The binder covers a patch of helices and adjoining loops on the ubiquinone biosynthesis protein Coq4 from Alphaproteobacteria. All structures and effects on binding here are computed, not measured.

Target: MNEEELPYLQRGRQKVETTSSVLISSSKYLNDPRIREWVTTQCLKRNGRDYPVTYGIPSLIEAVREVQDHGRIEDLFNEARRTWPEFDKWLDDRWLARLTREDMKSCPEGSVGGIWYQWLVGAGMEVDIIPTFEPRSGFEYFFLRGVQTHDIMHILSGGGFDGIGEIMPAFLKYGNLFRHFGPELAGLLNVQNTLLTIPMFMRGPLHYPELTLRMFDLAHYAMKVGEQSDALFLPRYEEWLDLPLEEARRKFGVRGARTIDTSRESAYWSEQVPTFEPEPEPQAEAAE

Starting minibinder, 84 residues: MKLAKAIQEEIEKNPDLSFEEIADLMEKLLNKFYEGSDKYEELKEVYDKMKKRLDELLEEGDEIKSGRLLAQYLEYIVVFEMFN

Predicted complex (target, then binder):
């Protein structure tokens, strides 16, 4: 039986015999069988139709949270807040957005909120799913704000709401967190990001090689934006959704960002089209 | 992550489920794990909004957006269960 005979939702989740299960990694995350299965599946499978790979995320997230050293993260947060008054206040305030899709509908065209609304409607992601749960620790608060602001990071970094466009918020997060935290804390805060994002860079060259250089260029671009910018996890973006995009970038200290269309790459990446037609000859970078 | 994992497991066991059947499965499991709890109202309100939009997309024949919407709801459940 070949993979093409399986329903789409099963094609990337076939289990095959492997010899790697006996290896012991120096990373405690990579010794967890749920994480090993995730990494293997995400590196080996094709993307298929444009179904998100998220159907496997419950097991991944459960494993990451069980393995993660929450106590060490809290210790490092306590150290960081002693010398960073804004971060200290941020963790004390624990402000959460209470935003609905209707709040964005009235935002002007070209504003952060207007762009966000158009993307949610256009992608079919119209539910009011921005979480406002009560965090029980500094790390849970940091994580929840990251969830609340992920789509805004697409918008501020200039990335599209598509598969290749996910490179931008992911690598912005690397650049930004390593810029503003020490490497141990930034590394711990990026475990999930690494597990969700880095396998794309195995799948790309191995299954969709025409996208290789573009994917690395986008990762480099986004990492530079994050590195050059202010600490982007701190602002209450949701109080400023009416701002035009460029004004929002200036206000929040986003530097080096432009708007990048990844829809053509993403159509191929998601296998909505069977072949990738190369761009015409390279041109000088145009205005966005 | 009892609800999110139960949904994942049923999708993996039943590869021929339509998107409508997946949504029905989600509601059945949501009720099984959370009906009567103080958390039920939030999950059900989001489900009802998702289901209404899903029905519109299915009537339009938009399978890509339908699948994305179901995945979005599953992601919401994951985050919900991380905090509850």
């Amino acid at each position: 039986m070949n993979e093409e005979e399986l329903p789409y939702l099963q094609r990337g989740r076939q289990k095959v015999e492997t010899t790697s299960s006996v290896l012991i990694s120096s990373s405690k995350y990579l010794n967890d069988p749920r994480i090993r299965e995730w990494v293997t599946t995400q590196c080996l499978k094709r993307n298929g139709r444009d179904y998100p790979v998220t159907y496997g995320i419950p097991s991944l997230i459960e494993a990451v949270r069980e393995v993660q050293d929450h106590g060490r993260i809290e210790d490092l947060f306590n150290e960081a807040r002693r010398t960073w008054p804004e971060f200290d206040k941020w963790l004390d305030d624990r402000w959460l957005a209470r935003l609905t899709r209707e709040d964005m509908k009235s935002c002007p065209e070209g504003s952060v909120g207007g762009i966000w609304y158009q993307w949610l409607v256009g992608a079919g992601m119209e539910v009011d799913i921005i979480p406002t749960f009560e965090p029980r620790s500094g790390f849970e608060y940091f994580f929840l704000r990251g969830v609340q602001t992920h789509d805004i990071m697409h918008i501020l970094s200039g990335g599209g709401f598509d598969g290749i466009g996910e490179i931008m918020p992911a690598f912005l997060k690397y650049g930004n967190l390593f810029r503003h935290f020490g490497p141990e804390l930034a590394g711990l805060l990026n475990v999930q990001n690494t597990l969700l994002t880095i396998p794309m860079f195995m799948r790309g060259p191995l299954h969709y090689p025409e996208l290789t250089l573009r994917m690395f260029d986008l990762a480099h671009y986004a990492m530079k934006v994050g590195e050059q910018s202010d600490a982007l996890f701190l602002p209450r973006y949701e109080e400023w959704l009416d701002l035009p995009l460029e004004e929002a970038r200036r206000k929040f200290g986003v530097r080096g960002a432009r708007t990048i269309d990844t829809s053509r790459e993403s159509a191929y990446w998601s296998e909505q089209v069977p072949t990738f037609e190369p761009e015409p000859e390279p041109q000088a970078e145009a205005a966005e | 992550m009892k609800l999110a994992k139960a949904i994942q497991e049923e999708i993996e066991k039943n590869p021929d489920l339509s998107f409508e059947e997946i949504a029905d499965l989600m509601e059945k499991l949501l009720n099984k794990f959370y009906e009567g709890s103080d958390k039920y109202e939030e999950l059900k309100e989001v489900y009802d909004k998702m289901k209404k939009r899903l029905d519109e997309l299915l009537e339009e024949g938009d399978e890509i957006k339908s699948g994305r919407l179901l995945a979005q709801y599953l992601e919401y459940i994951v985050v919900f269960e991380m905090f509850n």

The binder's first helix lies along target Y55 to E62, while its fourth reaches target I129, F133 and F143. Each round makes changes to the binder's best design so far, called the template.

## Round 1: Q8F, D16Q

Engagement of the target by the Q8F/D16Q variant is predicted to wane. Binder Q8, in the first helix, hydrogen-bonds to target S59. Phenylalanine rests against target T54, Y55 and P58 but cannot make those bonds, a plausible cost. Loop position 16 has no lasting contact either way. The template stays.

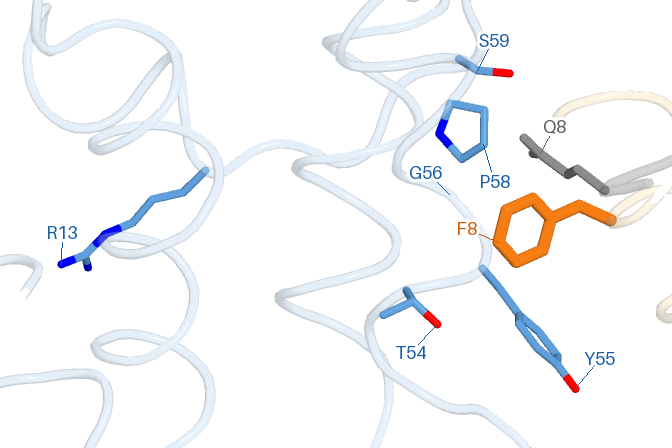
Q8F near target Y55, P58 and S59, with the old side chain gray, the new one orange and target residues blue. In every panel, a dashed line is a polar contact in that particular model; only those that persist from model to model count as bonds in the text.

## Round 2: Y76D, F83Y

The Y76D/F83Y mutant is expected to bind less avidly than the template, which stays. Both positions are in the fourth helix. D76 loses the tyrosine's contact with target F133, and Y83 loses P135 and E140. Binder V79 and F80 also leave F133, suggesting that added polarity loosens this hydrophobic cluster.

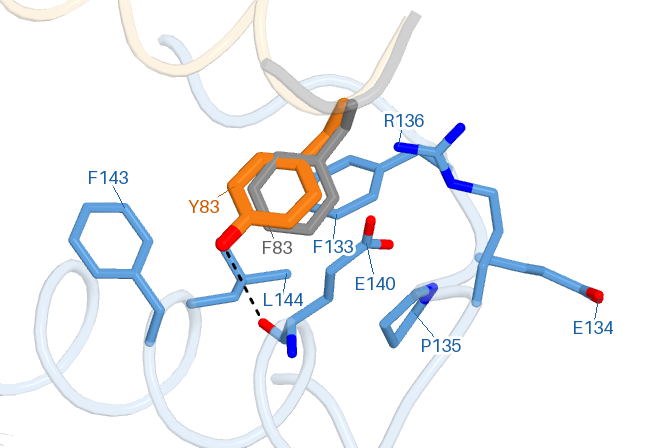
F83Y among target F133, P135, E140, F143 and L144.

## Round 3: I64Y, E75F

Given I64Y and E75F, the binder is predicted to bind better. Y64, early in the fourth helix, keeps target Q272 and adds S270. Position 75 trades a carboxylate beside target T54 for a ring against V147, which binder V79 relinquishes. Either ring may help by covering more surface. Both enter the template.

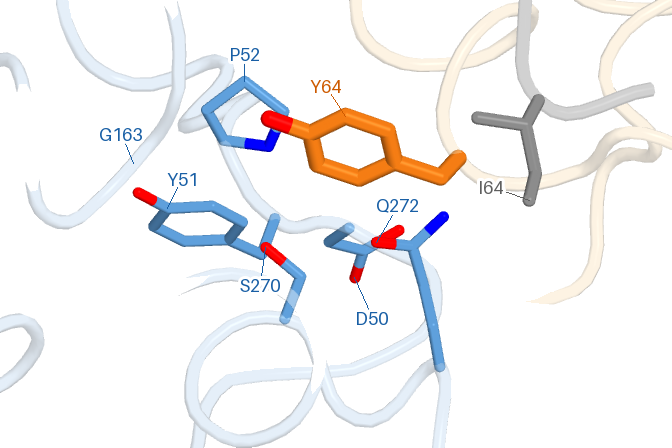
I64Y near target S270 and Q272.

## Round 4: G67K, A71G

Introduced together, G67K and A71G are predicted to be neutral for binding. Neither fourth-helix position had a lasting contact. K67 now hydrogen-bonds to the backbone of target G48 and Y51, G71 grazes V53, and the binder repositions. The new bonds bring no net gain, and the template stays.

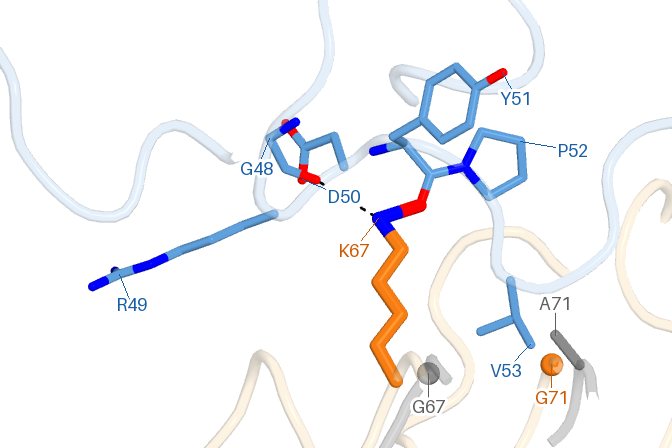
G67K and A71G beside target G48 through V53.

## Round 5: I11L, S18T

Note on I11L with S18T: predicted affinity is left about as is. Leucine leans on target Y55 as isoleucine did, a like-for-like hydrophobic swap, and loop residue T18 only brushes target R49. Neither is kept.

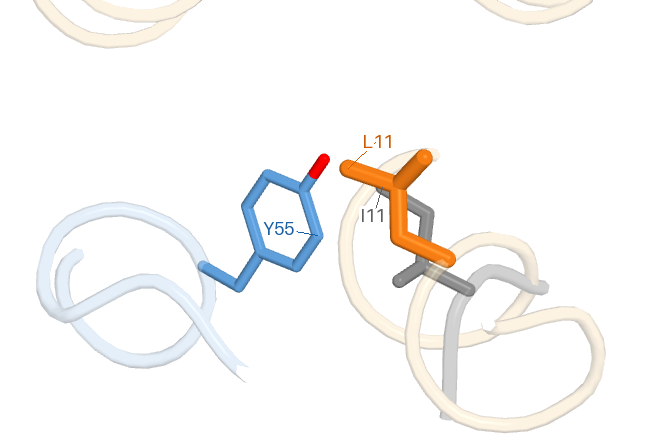
I11L beside target Y55.

## Round 6: V46A, F75V

Here is the call for V46A and F75V: predicted binding is flat. V75 gives up target V147 and merely skims I57. A46, in the third helix, meets target I129, while binder R53 and Y76 gain target V127 and P131. These may compensate, or the ring at 75 may be dispensable. The template stays.

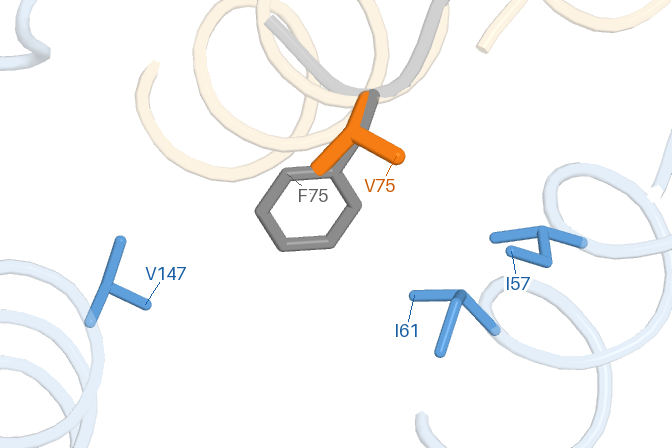
F75V near target I57, I61 and V147.

## Round 7: K65D, V78I, M82Q, F83H

Engagement by the K65D/V78I/M82Q/F83H variant is predicted to fall sharply. D65 loses the hydrogen bond to target G122's backbone, and Q82 loses target I61 and F143. H83 hydrogen-bonds to target E140 but leaves P135, F143 and L144. I78 adds target I57, and the binder moves. Lost hydrophobic burial probably contributes. The template stays.

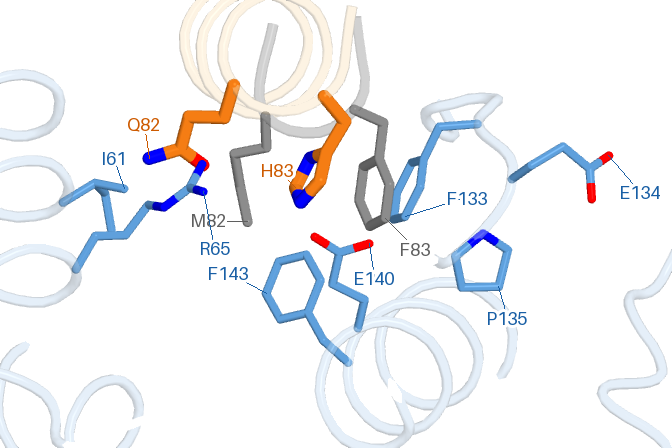
F83H and M82Q near target I61, R65, F133, E140 and F143.

## Round 8: L74E, N84Q

The L74E/N84Q mutant is expected to bind far less avidly than the template, which stays. Binder L74 lies against target Y55 and P58. Glutamate abandons both to hydrogen-bond with T54, suggesting that charge fits this nonpolar spot poorly. Terminal Q84 gains a backbone bond to target R136, but the binder resettles and its Q8 loses the bond to target S59's backbone.

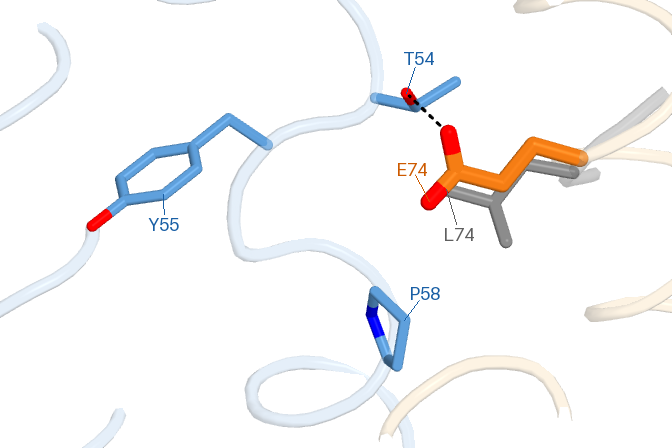
L74E near target T54, Y55 and P58.

## Round 9: A4Q, E42D, K65R, L70Q

Given A4Q, E42D, K65R and L70Q, the binder is predicted to bind much worse. Binder A4 sits snugly on target P58, whereas the longer glutamine makes only glancing contact. Binder R65 retains the bond to target G122, Q70 gains one to Y55, and D42 loses a faint touch on F133. The binder shifts and its M1 leaves target I61 and E62, perhaps through crowding at position 4. The template stays.

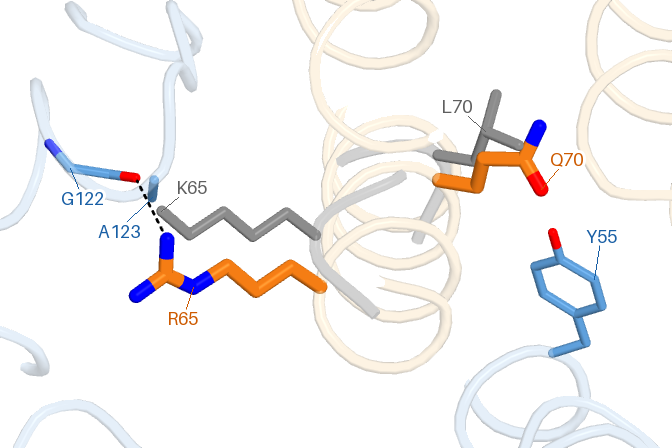
K65R and L70Q with target Y55, G122 and A123.

## Round 10: K5L, G67K

Introduced together, K5L and G67K are a predicted improvement. Position 5 exchanges a salt bridge with target E62 for leucine contacts with P58 and S59, while K67 bonds to target G48's backbone. Nonpolar cover may be worth more here than the ion pair, though neither change is tested alone. Both enter the template.

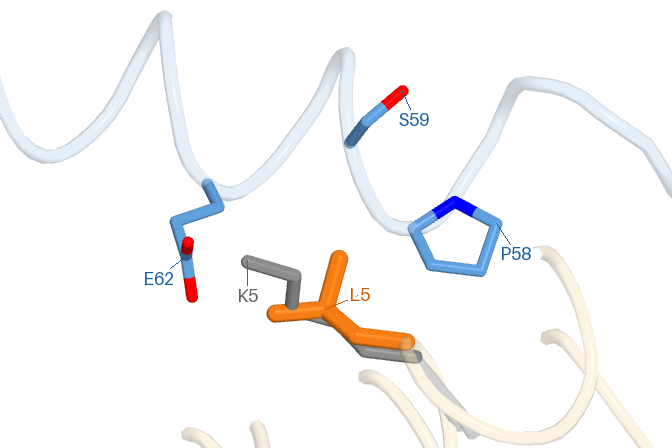
K5L near target P58, S59 and E62.

## Round 11: I11L, L70I, A71G, N84H

Note on I11L, L70I, A71G and N84H: predicted affinity improves. H84 rests against target F133, which asparagine only grazed, and may extend the aromatic cluster. L11 keeps target Y55, I70 has no lasting contact, and G71 still just brushes T54. Elsewhere binder M82 gains target I61 and K67 loses its G48 bond. Credit cannot be divided, and all four enter the template.

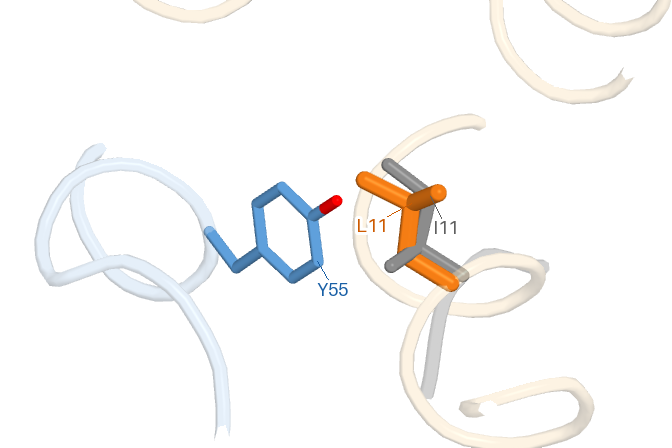
I11L next to target Y55.

## Round 12: L5K, Q8E, Y64E, H84Q

Here is the call for L5K, Q8E, Y64E and H84Q: predicted binding is far down. K5 restores the salt bridge with target E62, and E8 keeps glutamine's contacts. However, E64 loses target S270 and Q84 leaves F133. Removing these rings and the leucine may cost more than the ion pair returns. The template stays.

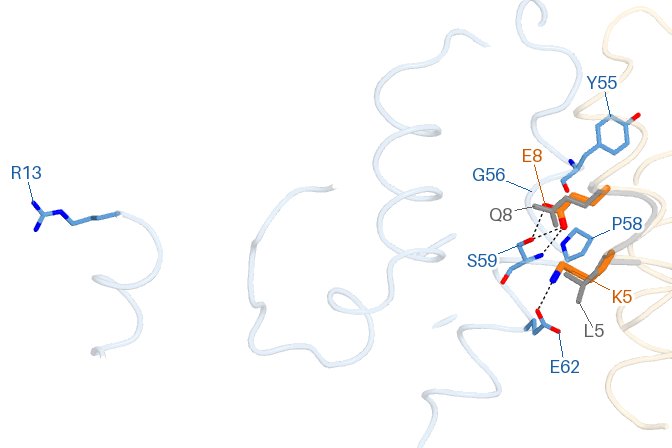
Q8E and L5K near target Y55, P58, S59 and E62.

## Round 13: L11M, K49H, V78F, V79T

Engagement by the L11M/K49H/V78F/V79T variant is predicted to drop steeply. H49, in the third helix, loses the salt bridge with target D128. The more polar T79 keeps target P131 but loses F133 and F143. M11 and F78 retain their partners, though F78's bulk may strain the fit. The template stays.

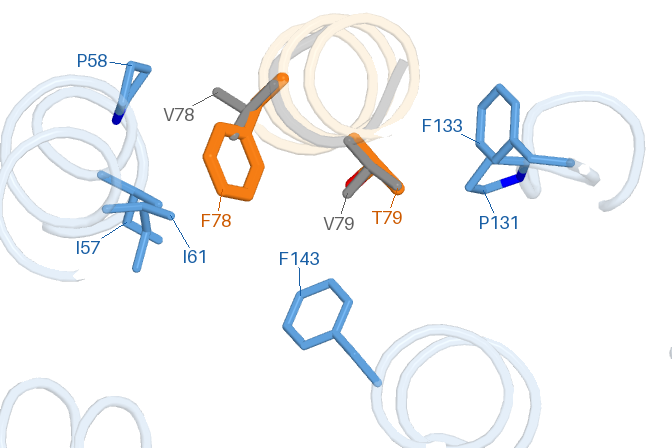
V79T and V78F near target P58, I61, P131, F133 and F143.

## Round 14: L11F, I22V, K65M, Y76A

The L11F/I22V/K65M/Y76A mutant is expected to bind far less avidly than the template, which stays. A76 keeps target I129 but loses F133, and M65 loses the G122 hydrogen bond. F11 still meets target Y55, while V22 loses its faint touch there. The binder shifts, and its K49 parts from target D128. As in round 2, losing the ring at 76 may weaken the cluster.

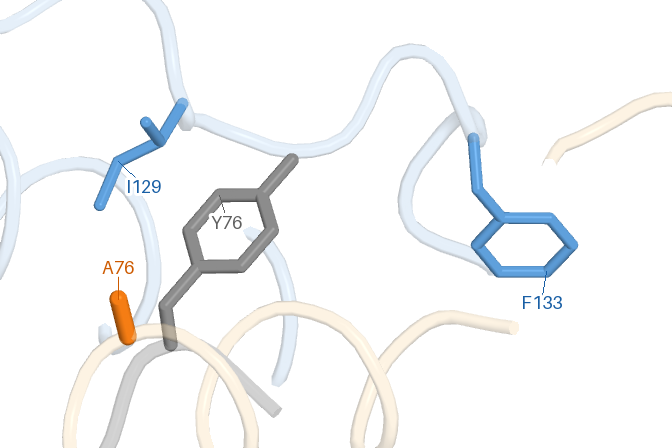
Y76A near target I129 and F133.

## Round 15: Q8E, L69G

Given Q8E and L69G, the binder is predicted to bind worse. E8 preserves the hydrogen bonding to target S59, and G69 loses only a light touch on M125, so contacts explain little. Burying a charge, or loosening the fourth helix with glycine, could be responsible. The template stays.

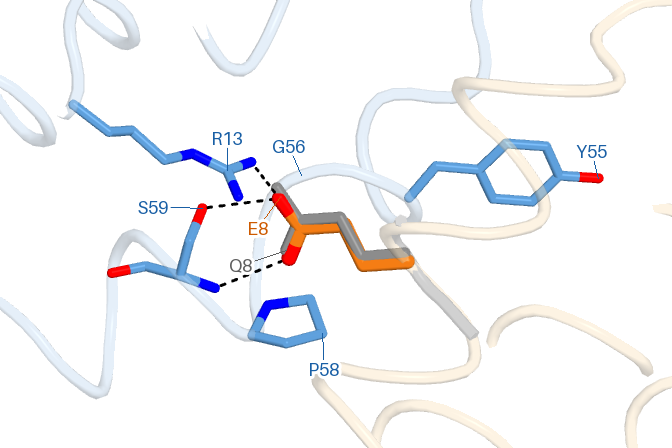
Q8E near target Y55, G56, P58 and S59.

## What the surface asks for

The best design is the round 11 template, predicted with a confident interface to bind far better than the start. It carries K5L, I11L, I64Y, G67K, L70I, A71G, E75F and N84H.

Final sequence: MKLALAIQEELEKNPDLSFEEIADLMEKLLNKFYEGSDKYEELKEVYDKMKKRLDELLEEGDEYKSKRLIGQYLFYIVVFEMFH

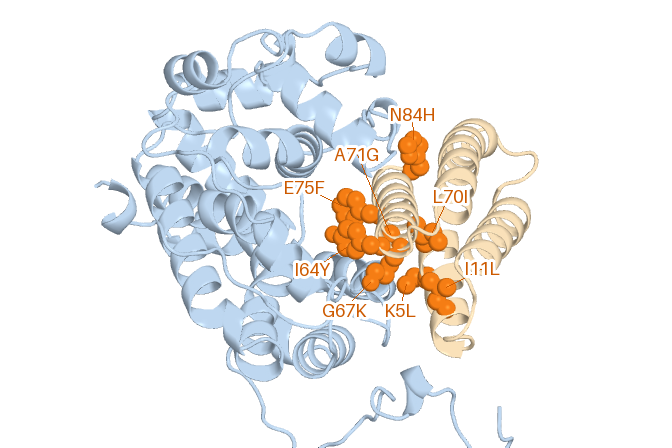
The final complex, with the target pale blue, the binder pale orange and side chains that differ from the start as orange spheres.

Changes come in groups, so preferences at single positions are inferences. The predictions favor hydrophobic cover in two places. Around target F133 and F143, they favor binder Y76, V79, M82 and F83, with H84 alongside. Along target Y55, P58 and I61, they favor a small residue at binder position 4 and aliphatic side chains at 5, 11, 74 and 78.

Elsewhere they favor binder Q8 bonding to target S59, K49 pairing with D128, K65 bonding to G122's backbone, and Y64 against S270 and Q272. Position 75 appears to accept either phenylalanine or valine. They disfavor acidic residues at binder positions 8, 64, 65, 74 and 76, more polar replacements at 79, 82 and 83, and trading nonpolar contact for an extra hydrogen bond.